Scientist: Let's start with the two sequences. The target is multiubiquitin from Verrucomicrobiota, a relative of ubiquitin, the small protein that cells attach to other proteins as a tag. The binder is a nanobody, and both chains are numbered sequentially from their first residue.
Target: MKPEDKPDNRGPEKVTITINNTPYEVRPGIHPVAQIKTIPNPNIPQSDVLCQLVGTELKPLDHNARIDIKGGEVFASHCPSGGAS
Starting nanobody: EVQLQASGGGLVQPGGSLRLSCAASGITSNIILRSWYRQAPGKQREVVATITNVGATKYQDSVEGRFTISRDMAKNTVYLQMNSLKPEDTAVYFCNALRLVYGLQSYWGQGTQVTVSS
How does the starting design sit?

Colleague: All three CDR loops touch the target. From CDR1, N30 hydrogen-bonds to target N21, I32 rests on target V74, and L33 on target L53 and T56. From CDR2, T52 also meets V74, N53 hydrogen-bonds to target T18, and V54 reaches target T16 and G72. From CDR3, L98 covers target T56, L104 covers target L58, and L100 lies on target A76 while its backbone hydrogen-bonds to N21. Framework residue V47 adds a contact with T56. So the target offers nonpolar side chains, some polar ones and a glycine stretch. Everything here, poses and changes in binding alike, is computed; nothing has been measured.

Scientist: The first mutant has T to K at position 52, in CDR2, where T52 touches target V74. What happens?

Colleague: The mutant is predicted to bind worse, so the starting design stays the baseline. The model doesn't settle on a dependable pose, so there are no new contacts to read. A likely reason is that K swaps a small, neutral side chain for a long, charged one beside nonpolar V74.

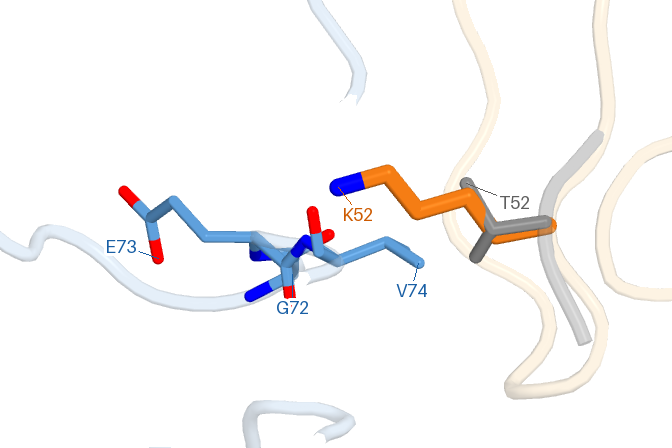
T to K at position 52, laid onto the earlier design's pose, near target G72, E73 and V74; the old side chain is gray, the new one orange and the target blue. Dashes in these pictures mark polar contacts in a single prediction; a bond that most other predictions lack is treated as absent in the text.

Scientist: Next is L to V at position 104, in CDR3. L104 sits against target L58. Does a smaller nonpolar residue do as well?

Colleague: It does better: the modelled interaction gets stronger, and this mutant becomes the baseline. V104 still touches L58, so the contact list doesn't explain the gain. All it shows is that the shorter side chain keeps its nonpolar partner.

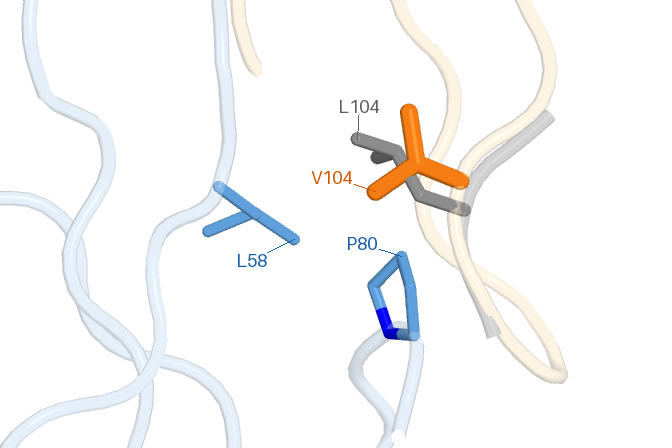
L to V at position 104, with target L58 and P80.

Scientist: Now A to Y at position 56, in CDR2. A56 touches only target G72. What does a large aromatic residue do there?

Colleague: This mutation is expected to enhance affinity, and it joins the baseline. Y56 covers target T16, G71 and G72, and its side chain hydrogen-bonds to the backbone of T16. Elsewhere, L98 gains target L53, while T52 loses V74 and V54 loses G72. The probable benefit is a broad ring with a polar hydroxyl where A offers little surface and no side-chain hydrogen bond.

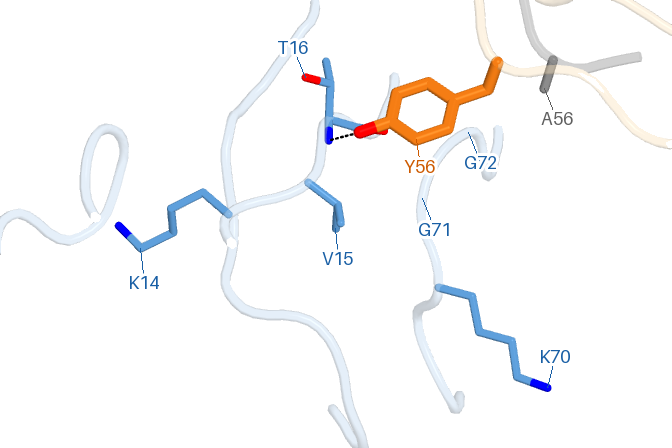
A to Y at position 56, with target K14, V15, T16, K70, G71 and G72.

Scientist: The next mutant carries two mutations: Y to G at position 56 and L to V at position 100. Y56 has the contacts you just gave, and L100, in CDR3, touches target N20, N21 and A76 and keeps its backbone hydrogen bond to N21.

Colleague: The pair is predicted to bind far worse, and the baseline is unchanged. No reliable pose emerges for either new residue. G removes the whole side chain at 56, which probably hurts, but the two mutations come together, so the loss can't be divided between them.

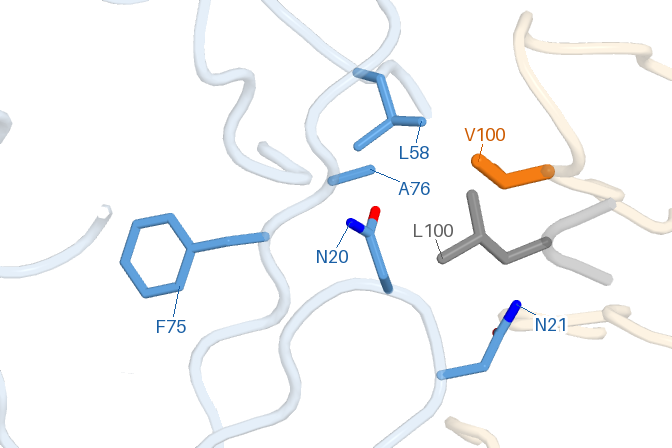
L to V at position 100, one of this mutant's two mutations, with target N20, N21, L58, F75 and A76.

Scientist: What about L to F at position 33, in CDR1? L33 rests on target L53.

Colleague: The modelled interaction gets weaker, so L33 stays in the baseline. F33 actually keeps L53 and adds V74, and I32 picks up T18. But L100 shifts its contacts, losing N20 and N21 and gaining L58. Perhaps the bulkier ring disturbs its neighbors, though that is only an inference.

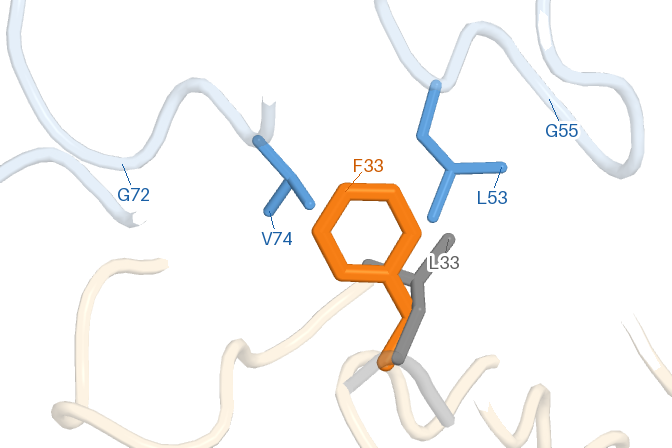
L to F at position 33, with target L53, G55, G72 and V74.

Scientist: Back to position 56, with Y to F. Y56 touches T16, G71 and G72 and hydrogen-bonds to the T16 backbone. F keeps the ring and drops the hydroxyl.

Colleague: Affinity is expected to fall, and the baseline holds. F56 still lies on G71 and G72, but both the contact and the hydrogen bond with T16 are gone. L98 also loses L53, although T52 regains V74 and V54 regains G72. The missing hydroxyl is the natural suspect, since the ring itself remains.

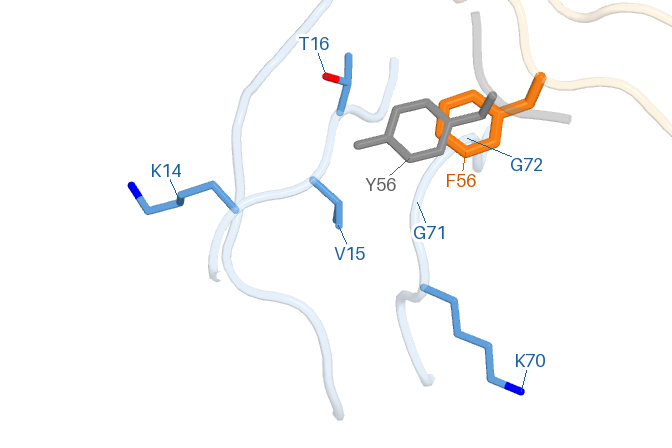
Y to F at position 56, with target K14, V15, T16, K70, G71 and G72.

Scientist: Then N to D at position 30, in CDR1. In the current baseline N30 packs against target N21, without the hydrogen bond seen at the start.

Colleague: This one is predicted to bind worse, and N30 stays. D30 makes only a marginal contact with N21. The two side chains are similar in size, so the likely culprit is the negative charge, which neutral N21 can't balance.

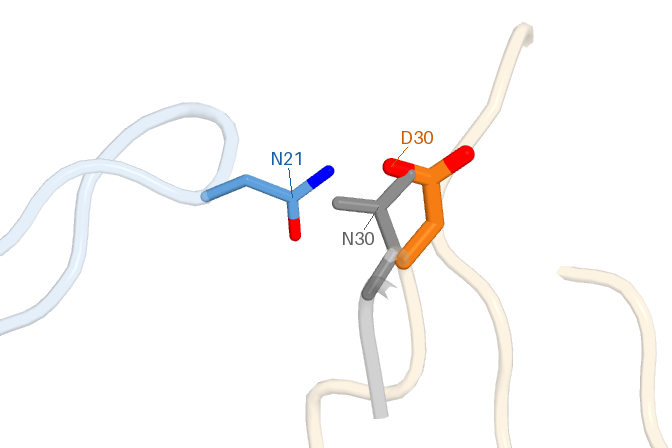
N to D at position 30, with target N21.

Scientist: Y to W at position 56 is next. It trades the T16-bonding Y for a larger aromatic that also has a polar group.

Colleague: The modelled interaction gets much weaker, leaving the baseline as it is. The model gives no trustworthy placement for W56, so its contacts can't be compared. W may simply be too large for a site that takes Y.

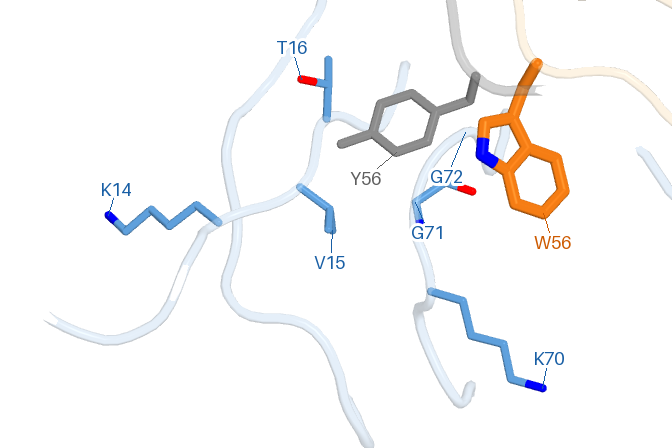
Y to W at position 56, with target K14, V15, T16, K70, G71 and G72.

Scientist: Another double mutant: N to S at position 53, in CDR2, and V to I at position 104, in CDR3. N53 hydrogen-bonds to target T18, and V104 touches target L58.

Colleague: Together they are predicted to bind better, and both enter the baseline. S53 hardly reaches T18, so a polar contact is mostly given up. I104 keeps L58 and adds L53, which fits a larger nonpolar side chain covering more nonpolar surface. That makes I104 the likelier source of the gain, but neither mutation is tested alone.

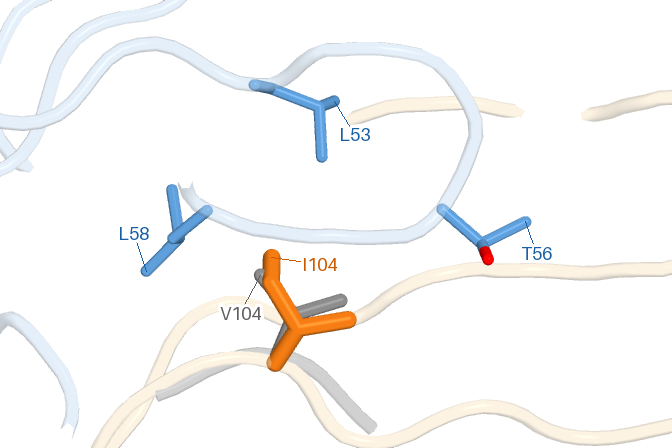
V to I at position 104, one of this mutant's two mutations, with target L53, T56 and L58.

Scientist: Now Y to D at position 56. Y56 still has T16, G71 and G72, plus its hydrogen bond to the T16 backbone. Can a small acidic residue stand in?

Colleague: No, affinity is expected to drop sharply, and Y56 remains. D56 touches only G72, and the whole pose shifts. L98 and I104 lose L53 and L100 loses N20, while I32 gains L53, L33 gains T56 and T52 gains V74. D is short, charged and has no ring, so it probably can't replace what Y covers.

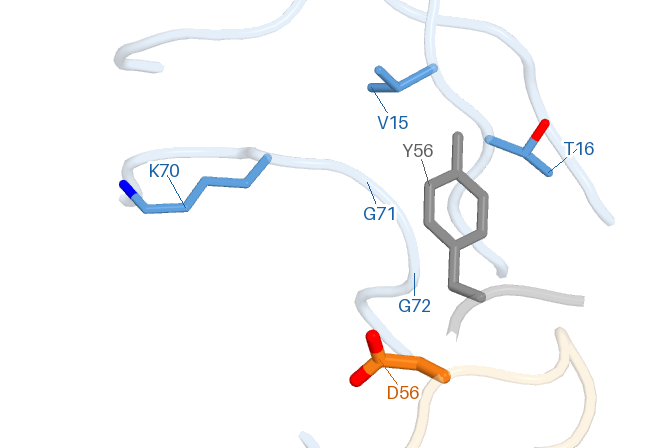
Y to D at position 56, with target V15, T16, K70, G71 and G72.

Scientist: And Y to H at the same position? H is a ring that can still hydrogen-bond, in place of the Y that bonds to T16.

Colleague: It is also predicted to bind far worse, so the baseline stands. H56 does hydrogen-bond, but to the backbone of G71 and G72, and it loses T16. The pose shifts again: L98 and I104 lose L53, while L33 gains T56 and T52 gains V74. It seems that a smaller polar ring with some hydrogen bond isn't enough when the T16 contact goes.

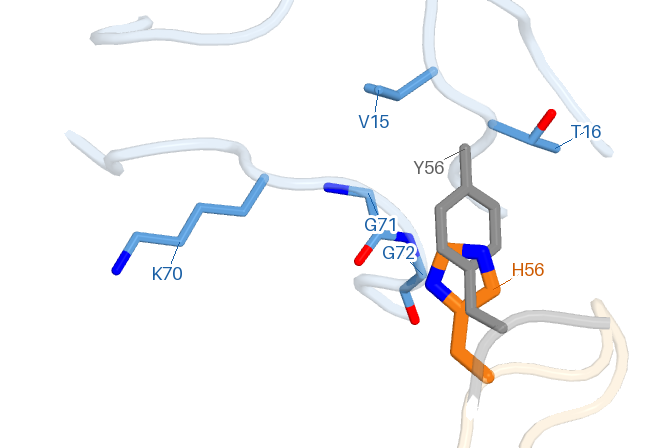
Y to H at position 56, with target V15, T16, K70, G71 and G72.

Scientist: In CDR1, I to V at position 32. I32 touches target V74.

Colleague: The modelled interaction gets stronger, and V32 becomes part of the baseline. V32 keeps the contact with V74, and T52 gains one with G72. The slightly smaller side chain may let the loops settle a little differently, but the contacts don't firmly explain the gain.

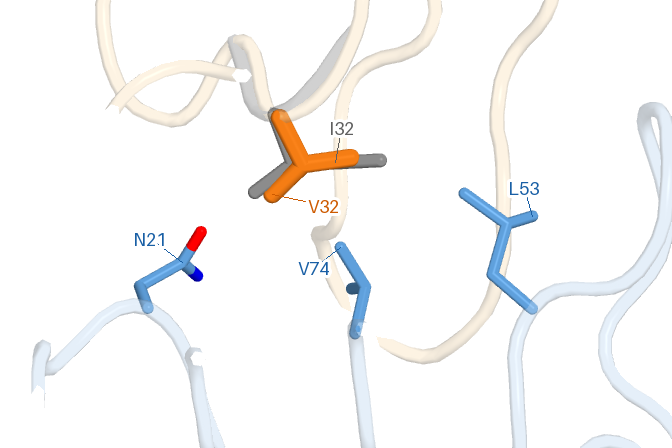
I to V at position 32, with target N21, L53 and V74.

Scientist: With that baseline, Y to M at position 56. Y56 now touches target V15 as well as T16, G71 and G72, and still hydrogen-bonds to the T16 backbone. M is long and nonpolar, but flexible.

Colleague: The mutant is predicted to bind much worse, and Y56 stays. M56 keeps G71 and G72 but loses V15, T16 and the hydrogen bond. Nonpolar length probably doesn't make up for the missing ring and hydroxyl.

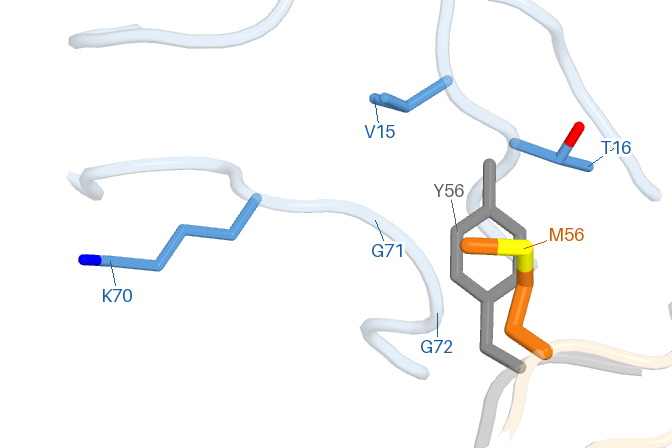
Y to M at position 56, with target V15, T16, K70, G71 and G72.

Scientist: Let's repeat Y to F at position 56 in this newer baseline, where Y56 has those same contacts, V15 included.

Colleague: The expected loss of affinity is large this time, where it was plain before. The baseline doesn't change. F56 again holds G71 and G72 and gives up T16 with its hydrogen bond, and now V15 too. This again points to the hydroxyl.

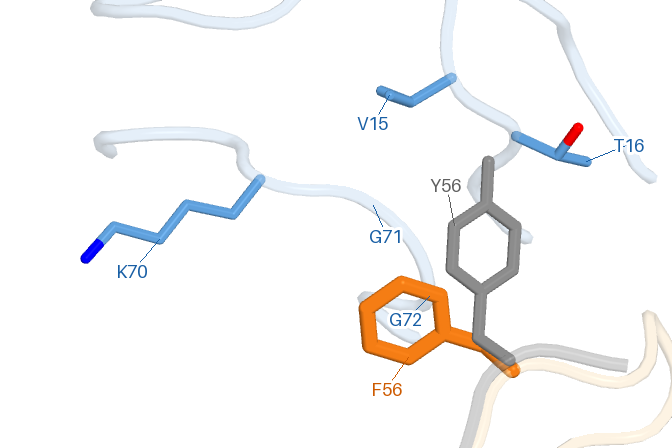
Y to F at position 56 in the newer baseline, with target V15, T16, K70, G71 and G72.

Scientist: Now L to F at position 100, in CDR3. L100 touches target N20, N21 and A76, and its backbone hydrogen-bonds to N21.

Colleague: The modelled interaction gets much weaker, so L100 is kept. Yet F100 retains every one of those contacts, backbone hydrogen bond included, and adds L58. The contacts don't explain the result. A bulkier ring might fit at some cost that they don't show.

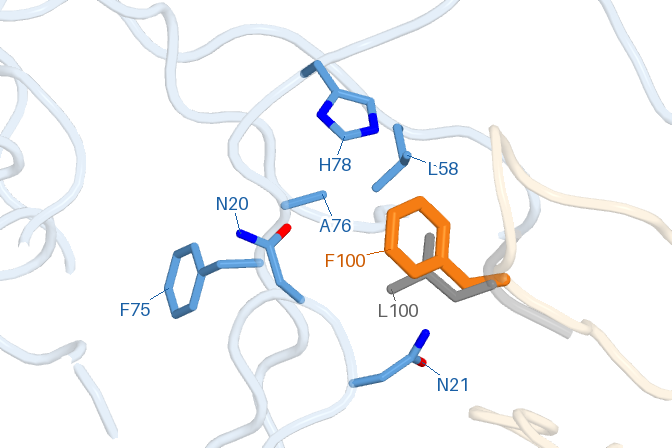
L to F at position 100, with target N20, N21, L58, F75, A76 and H78.

Scientist: L to T at position 98, also CDR3? L98 covers target L53 and T56.

Colleague: It is predicted to bind worse, and the baseline keeps L98. T98 still meets L53 but loses T56. A shorter, more polar side chain likely offers less nonpolar surface here.

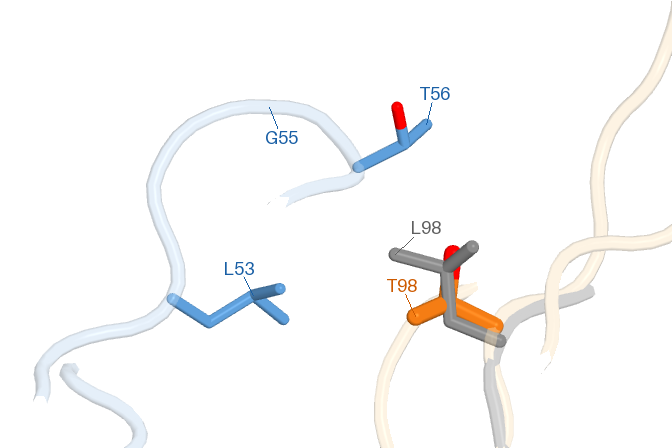
L to T at position 98, with target L53, G55 and T56.

Scientist: Y to R at position 56, then. Y56 has V15, T16, G71, G72 and the T16 hydrogen bond, and R brings length and positive charge.

Colleague: Affinity is expected to fall steeply, and the baseline stays put. R56 reaches G71 and G72 but not V15 or T16, and the hydrogen bond is lost. A charged, flexible chain seems a poor substitute for an aromatic ring with a neutral hydroxyl.

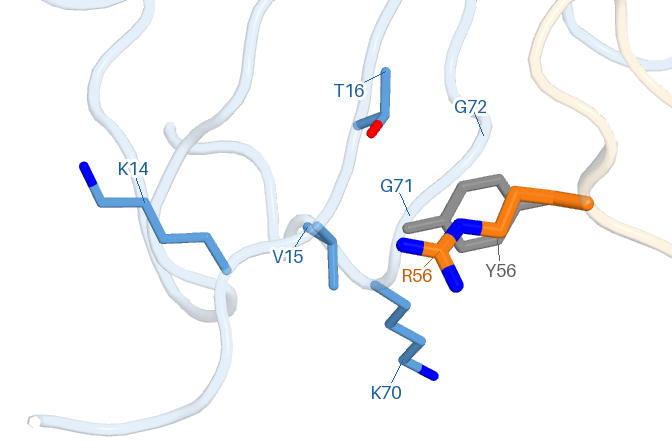
Y to R at position 56, with target K14, V15, T16, K70, G71 and G72.

Scientist: And L to K at position 100, where L100 has N20, N21, A76 and the backbone hydrogen bond to N21?

Colleague: That mutant is predicted to bind far worse, so L100 stays. No dependable pose comes out. The probable problem is a positive charge where a nonpolar side chain had rested on A76.

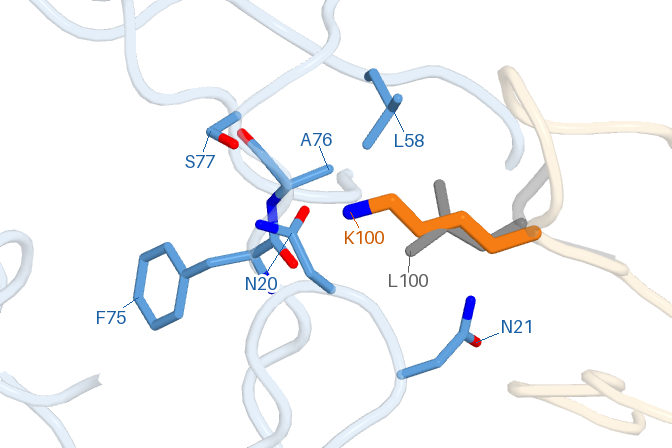
L to K at position 100, laid onto the earlier design's pose, with target N20, N21, L58, F75, A76 and S77.

Scientist: So which design is the overall best?

Colleague: The last baseline, with V32, S53, Y56 and I104. It is predicted to bind far better than the starting design, and its modelled interface is confident.
Final nanobody: EVQLQASGGGLVQPGGSLRLSCAASGITSNIVLRSWYRQAPGKQREVVATITSVGYTKYQDSVEGRFTISRDMAKNTVYLQMNSLKPEDTAVYFCNALRLVYGIQSYWGQGTQVTVSS

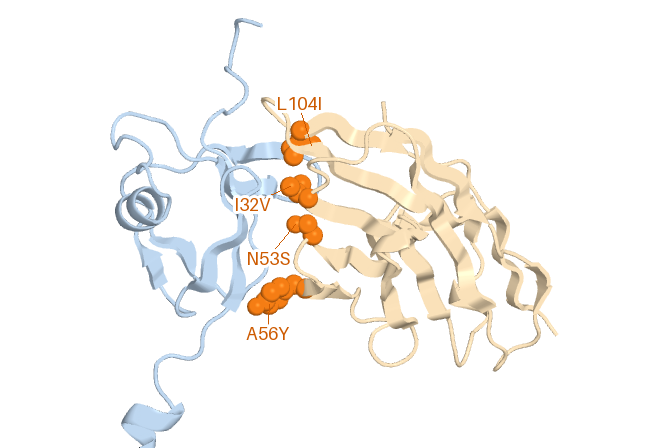
The whole final complex, with the target pale blue, the nanobody pale orange, and the side chains that differ from the start as orange spheres.

Scientist: What does this target want from a binder, then?

Colleague: Above all, the predictions favor Y at position 56. It spans target V15, T16, G71 and G72 and hydrogen-bonds to the T16 backbone. F, W, H, D, M and R are each predicted to be worse there, so neither a ring, a hydrogen bond nor length is enough alone.

Scientist: And the nonpolar positions?

Colleague: They favor L at 100, against N20, N21 and A76, since both F and K there are costly. L also suits 33 and 98, which cover L53, with 98 reaching T56 too. V is favored over I at 32, facing V74. At 104, against L58, V beats L, and I is better still only in company with S53, so its own share is unproven.

Scientist: The polar ones?

Colleague: Neutral N at 30 is favored over D beside N21, and small T at 52 over K. Position 53 stays open, because S was only tried together with I104. V54, which touches T16, was never varied.

Scientist: What should a designer avoid?

Colleague: Charge at 30, 52, 56 and 100, where every charged residue tried is predicted to hurt. Also avoid added aromatic bulk at 33 and 100, even when it seems to gain contacts. More contacts don't always mean stronger predicted binding.